Biochemist: An arginine stands on a helix of this SRPBCC family protein, with glycines close by and phenylalanine-bearing loops elsewhere in the site. How should a minibinder cover that surface?

The target is: MDTYIFTYETTVDAPIEEVWSFFRTAENLVKITSFPTITLHSDPETREGNTIRMKMGLGPVGSDWHSYIQEVKPHEYFVDVGVKLPFPLKSWRHTHSFVKRGDSTVMRDNVEIQSILPTSILRLALHGMFRGRADAVRRHFNRL

The starting binder, 64 residues long, is: NPPTRDEKIVFLSMVINGAKYVLAKAEAGDPDEGDPVILDDEEIEELRAVIEALERLLRAVEAQ

Computed backbone of the complex, before any changes:
Amino acid sequence: MDTYIFTYETTVDAPIEEVWSFFRTAENLVKITSFPTITLHSDPETREGNTIRMKMGLGPVGSDWHSYIQEVKPHEYFVDVGVKLPFPLKSWRHTHSFVKRGDSTVMRDNVEIQSILPTSILRLALHGMFRGRADAVRRHFNRL
Amino acid sequence: NPPTRDEKIVFLSMVINGAKYVLAKAEAGDPDEGDPVILDDEEIEELRAVIEALERLLRAVEAQ
Repeated sequence: MDTYIFTYETTVDAPIEEVWSFFRTAENLVKITSFPTITLHSDPETREGNTIRMKMGLGPVGSDWHSYIQEVKPHEYFVDVGVKLPFPLKSWRHTHSFVKRGDSTVMRDNVEIQSILPTSILRLALHGMFRGRADAVRRHFNRL
Repeated sequence: NPPTRDEKIVFLSMVINGAKYVLAKAEAGDPDEGDPVILDDEEIEELRAVIEALERLLRAVEAQ
């Protein structure tokens, strides 16, 4: 099973301190996510050694996503590793990087994934997910 | 272990939702800075066909 590497870049019109602070808790991402419904069943802090337990809900059905926070370097990056993943993901290692660009912030997502999906389907699913997330984050900061 | 019915439904629903988001942005001419894949008209039609096929599969799984 080959590892697929997905990258995505998002420019946010907000200072890096504000963007970093937003990601210090999974509660903030949950608040801006319209689909699926996400509920948190753990300490949501982005802290090394913490496992953030999420449940994705779609009406009467749902799936678990549990992420272990492997590494945190404040205002630079953090890494989460999937310890319980929804079908059909087999592994997930996600590096969230933040780079100051003047008064804006560039978010870079690097995801190393193993899955039983064909690469084209996996890429489509990830592109939709990260595009939606990027738009939601930008909307959040534009409302300020 | 093989996926449960519910696991299949969640998976297909997530893929369909993401694909529809990509399609809507491509049709609106909204450039994507993050993954700079530009879809031409033929690729848009192919994406539309893929979504329809996934929706049929989802309905079949839901009927189980």

Structural biologist: It lays its first helix across the site, and the following loop reaches a target strand. All structures and binding effects here are computed by a model, not measured.

Biochemist: Is Phe11Val with Gly18His, both in that first helix, harmful or helpful?

Structural biologist: Very harmful, the prediction says. The binder's Phe11 rests against the target's Phe87, Pro88 and Leu117, while Gly18 just grazes target Gly128. The mutant cannot be placed reliably. Valine may be too short, or histidine too bulky where the helices meet, but their effects can't be separated.

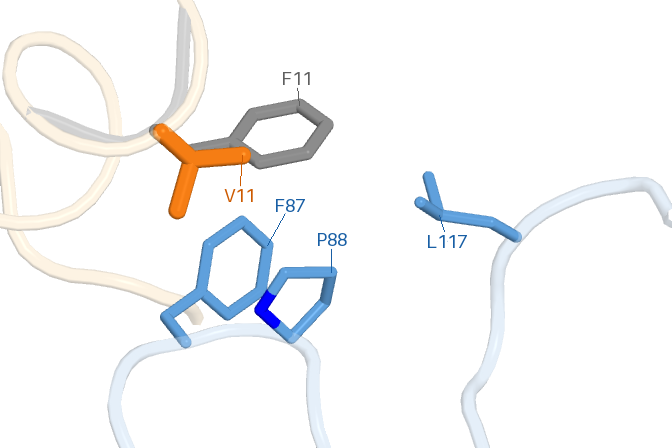
Phe11Val overlaid on the earlier pose, with the old side chain gray, the new one orange, and target Phe87, Pro88 and Leu117 blue. Only one of the repeated predictions is pictured each time, with dashes for its possible hydrogen bonds; the description keeps to bonds found in a majority of the models.

Biochemist: So if I introduce Glu33Asp in the binder's loop, does binding go down?

Structural biologist: No, it is predicted to hold steady. The shorter acid gives up packing against target Thr10 and Thr11 and a hydrogen bond to the Thr11 side chain. It retains the bond to Thr11's backbone and the salt bridge to target Arg138, which may be enough. The starting design stays.

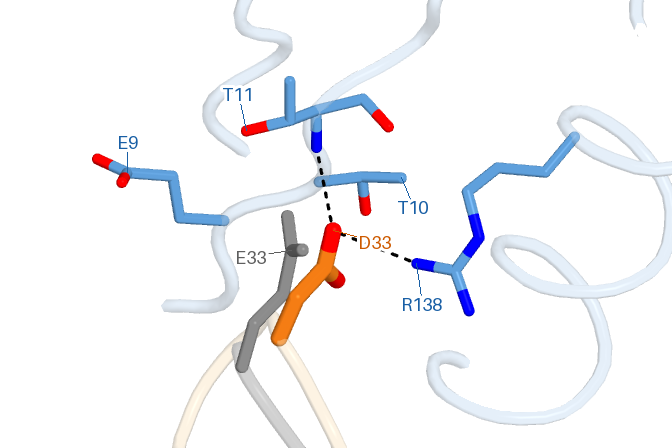
Glu33Asp beside target Thr10, Thr11 and Arg138.

Biochemist: Would Phe11Ile with Glu33Arg make a stronger or a weaker candidate?

Structural biologist: Much weaker in the model, with no trustworthy bound structure. Isoleucine removes the ring from the target's Phe87 patch, and arginine puts a positive charge where an acid pairs with target Arg138. Either could be responsible.

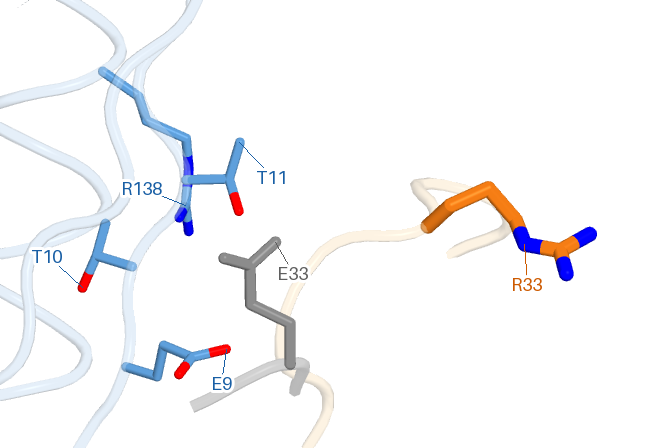
Glu33Arg overlaid on the earlier pose, near target Glu9, Thr11 and Arg138.

Biochemist: Will the target be bound less tightly after Pro3Leu and Asp6Leu?

Structural biologist: Yes, far less tightly, by prediction. In the starting binder, Pro3 touches target Phe87 and Asp6 touches target Val61. The mutant's placement is uncertain, so contacts can't explain the loss. Proline and aspartate often favor the beginning of a helix, and that support may be missed.

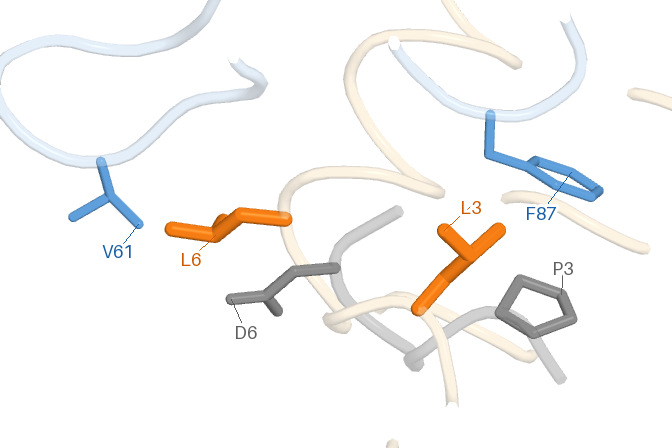
Pro3Leu and Asp6Leu with target Val61 and Phe87.

Biochemist: Is the Asp35Asn version a better binder than the best design so far?

Structural biologist: Yes, it is predicted to be better, and it carries forward. The aspartate lies against target Tyr8 and His127. Asparagine keeps Tyr8, contacts target Glu9 and hydrogen bonds to its backbone; a neutral amide plausibly suits that acidic neighbor. Meanwhile the binder's Asp32 leaves His127 and switches its salt bridge from target Arg131 to Arg138.

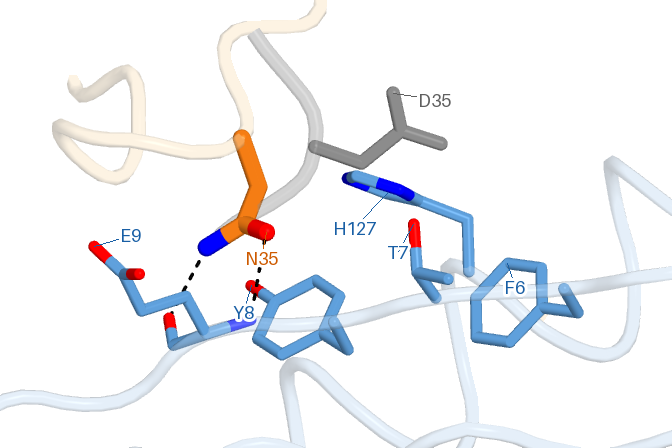
Asp35Asn among target Tyr8, Glu9 and His127.

Biochemist: Does Met14Phe outperform that new design?

Structural biologist: No, they perform alike in the model, so methionine stays. Both side chains reach from the first helix to target Phe35 and Pro36, and the ring adds Ala125, Leu126 and Met129. But the binder's Val10 trades target Leu58 and Ser63 for Met56, so shifts elsewhere may offset the extra packing.

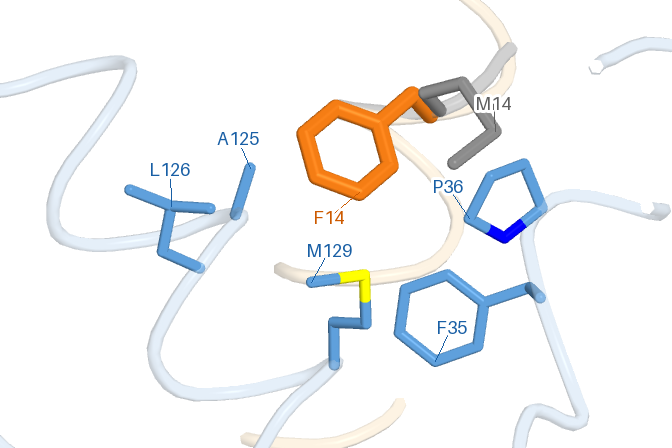
Met14Phe with target Phe35, Pro36, Ala125, Leu126 and Met129.

Biochemist: Does Glu7Ile together with Glu33Lys help or harm?

Structural biologist: It harms predicted binding greatly. Binder position 7 meets target Phe87 either way. Glu33 has no stable contact in the best design so far, and lysine only brushes target Glu9. The binder's Asp32 loses its bridge to Arg138 and Asn35 its packing against Glu9, suggesting a disturbed loop, though neither substitution is isolated.

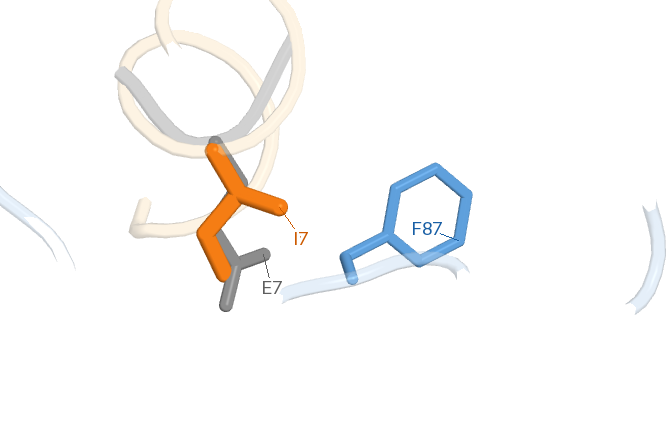
Glu7Ile next to target Phe87.

Biochemist: If I introduce Tyr21Thr in the first helix, does binding go down?

Structural biologist: Yes, computed binding drops. Tyrosine lies along Arg131, Gly132 and Asp135 of the target helix and hydrogen bonds to Asp135. Threonine touches only Gly128 and Arg131, and the binder's Lys25 loses its salt bridge to Asp135 too. The position seems to need tyrosine's reach.

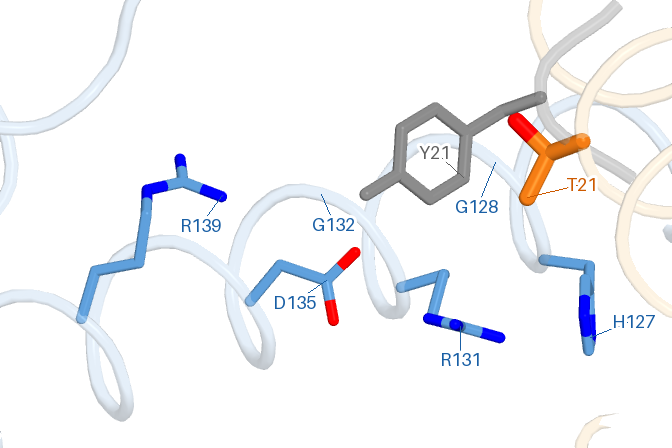
Tyr21Thr facing target Gly128, Arg131, Gly132 and Asp135.

Biochemist: Would the Asn17Gly mutant be a stronger or a weaker candidate?

Structural biologist: Neither; it is predicted to be equivalent, and is not kept. Asparagine, in the first helix, leans on target Phe35, whereas glycine hardly reaches it. The asparagine's contact apparently contributes little.

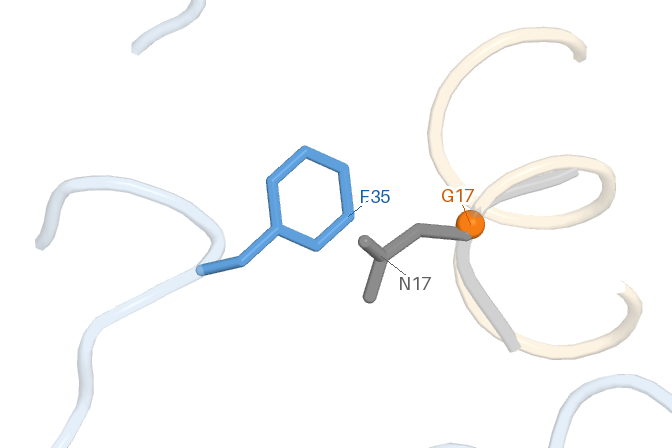
Asn17Gly beside target Phe35.

Biochemist: Will the target be held less tightly after Asn35Leu and Val37Asn?

Structural biologist: No, about equally tightly in the model. Leucine exchanges the hydrogen bond to target Glu9's backbone for packing against Phe6, Tyr8 and His127, while binder position 37 lets go of His127. Other polar contacts come and go, so gains and losses may cancel. Neither substitution is kept.

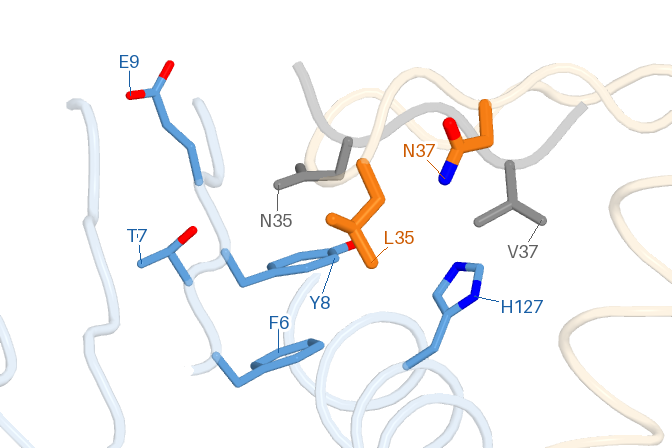
Asn35Leu and Val37Asn with target Phe6, Tyr8, Glu9 and His127.

Biochemist: Is the Lys25Tyr version better than the best design so far?

Structural biologist: No, it is predicted to be a far poorer binder. Although Lys25, in the first helix, sits near the like charge of target Arg131, it packs against that residue and bridges to Asp135. Tyrosine loses the bridge and scarcely meets Arg131. The binder's Tyr21 also parts from Asp135, and Asp30 loses its backbone hydrogen bond to Arg131. Lysine appears to support a whole polar network.

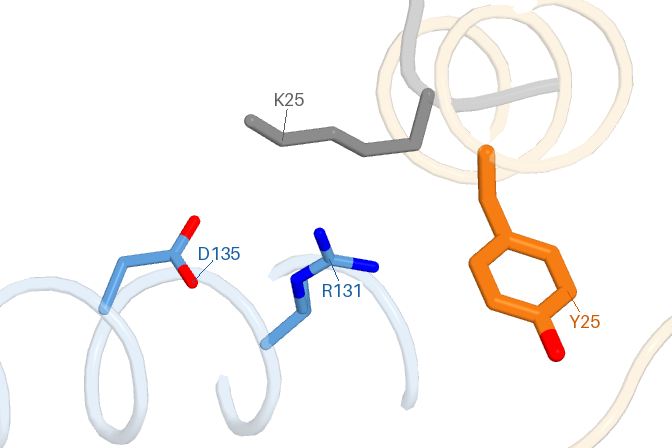
Lys25Tyr near target Arg131 and Asp135.

Biochemist: Does Asn17Trp with Gly34Glu outperform the best design so far?

Structural biologist: Yes, it does in the prediction, and both carry forward. Tryptophan keeps target Phe35 and extends to Met129. Where glycine has no lasting contact, Glu34 packs against target Thr10 and Thr11, hydrogen bonds to Thr11's side chain and backbone, and bridges to Arg138, despite target Glu9 nearby. Those are the contacts Glu33 makes in the starting binder. Either substitution, or both, could supply the gain.

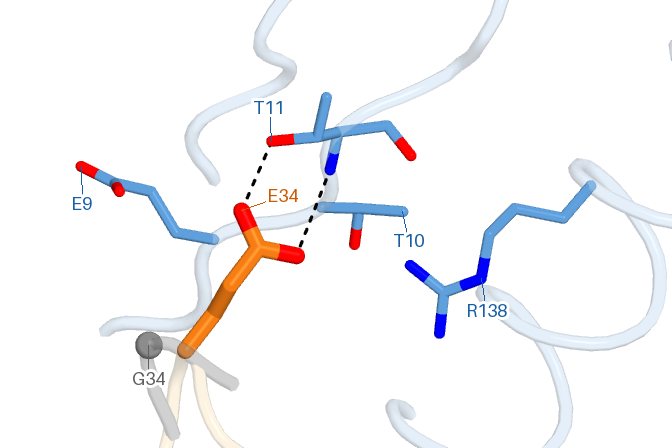
Gly34Glu with target Glu9, Thr10, Thr11 and Arg138.

Biochemist: Is Asp32Phe plus Glu34Trp harmful or helpful?

Structural biologist: Severely harmful, as modelled. Phenylalanine still touches target Arg131 but loses aspartate's hydrogen bond to Tyr8. Tryptophan rests on target Glu9, giving up the bonds to Thr11 and Arg138. Aromatic bulk seems a poor replacement for this pair of loop acids.

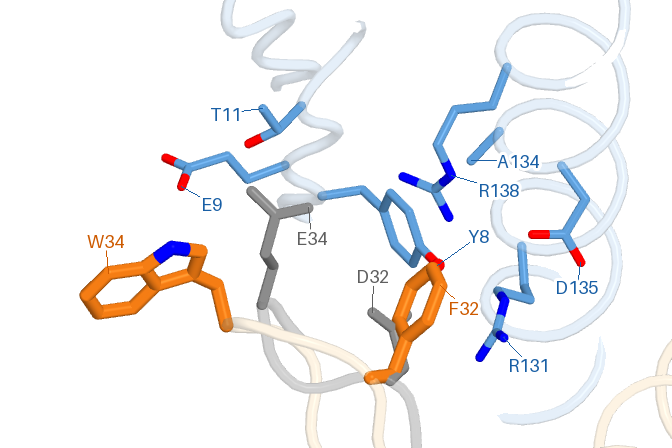
Asp32Phe and Glu34Trp with target Tyr8, Glu9, Thr11, Arg131 and Arg138.

Biochemist: And if I introduce Leu47Met in the second helix, does binding fall?

Structural biologist: Yes, it is expected to fall. Both residues contact target Leu124, and the only loss is between binder Tyr21 and target Gly128. The contacts don't really explain this result.

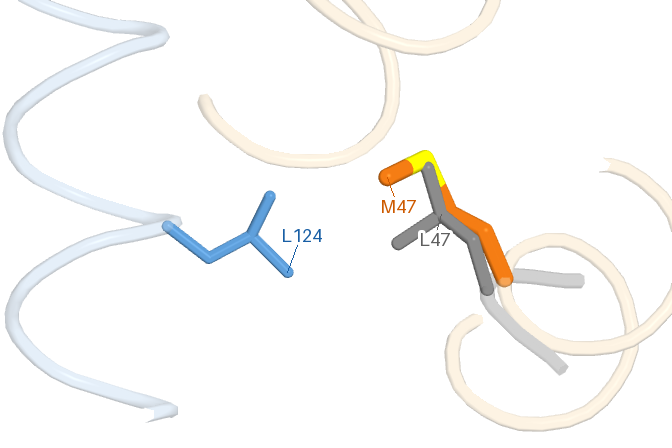
Leu47Met against target Leu124.

Biochemist: Would Glu7Ile with Lys25Arg be stronger or weaker?

Structural biologist: Far weaker, the model suggests. Isoleucine makes fuller contact with target Phe87, but arginine remains beside the positive target Arg131 without lysine's bridge to Asp135. That fits the Lys25Tyr result. However, Glu7Ile also appears in another much weaker mutant, so it may share the blame.

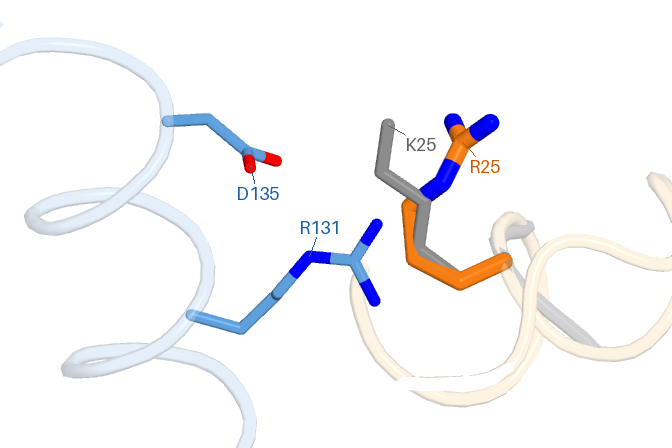
Lys25Arg beside target Arg131 and Asp135.

Biochemist: Will the target be bound less tightly after Phe11Met and Ala19Leu?

Structural biologist: No, more tightly by prediction, so both are kept. Methionine retains target Phe87 and Pro88 but not Leu117. Leucine, further along the first helix, adds target Ala125 to alanine's contact with Leu124, while the binder's Val15 and Leu47 lose their contacts with that pair. Leucine may fill this hydrophobic spot better, though neither substitution can be credited alone.

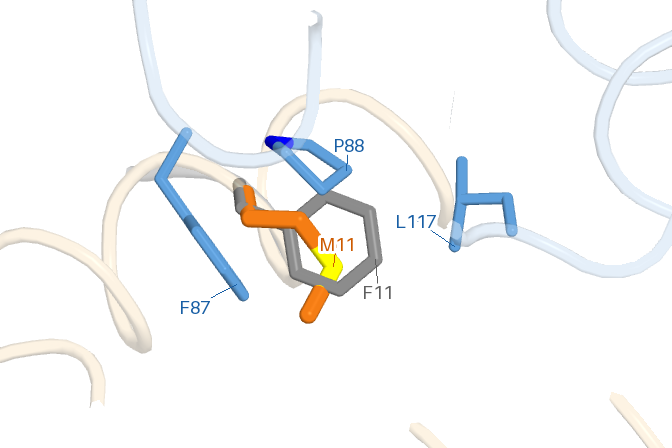
Phe11Met with target Phe87, Pro88 and Leu117.

Biochemist: Which design comes out best overall?

Structural biologist: That one, which is predicted to bind far better than the start. It carries Phe11Met, Asn17Trp, Ala19Leu, Gly34Glu and Asp35Asn.

Its sequence is: NPPTRDEKIVMLSMVIWGLKYVLAKAEAGDPDEENPVILDDEEIEELRAVIEALERLLRAVEAQ

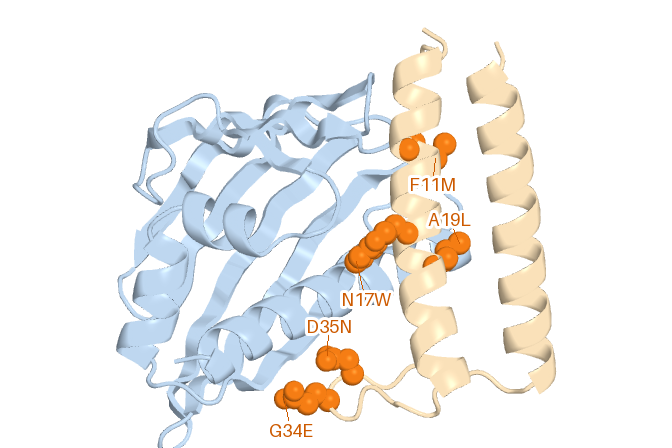
The final complex, with the target pale blue, the binder pale orange, and side chains that differ from the start as orange spheres.

Biochemist: So what does this target want from a binder?

Structural biologist: The predictions favor a helix with a hydrophobic face: methionine or phenylalanine at binder position 11 against target Phe87 and Pro88, and either at 14 against Phe35 and Pro36. The best design adds Trp17 by target Phe35 and Met129, and Leu19 by Leu124 and Ala125, though each arrives with a partner substitution. Further along, single substitutions argue for keeping the binder's Tyr21 and Lys25, which both engage target Arg131 and Asp135. Leucine is preferred to methionine at 47.

In the binder's loop, they favor Asp32 by target Tyr8, an acid that reaches Thr11 and Arg138, and neutral asparagine over aspartate at 35, beside target Glu9.

They disfavor shortening Tyr21 or replacing Lys25 with tyrosine. On the less certain evidence of paired substitutions, they also warn against aromatics at 32 and 34, positive charge at 33, arginine at 25, valine or isoleucine at 11, histidine at 18, isoleucine at 7, and leucines at 3 and 6. Extra contact alone does not ensure better predicted binding; the favored design combines hydrophobic packing with an intact polar network.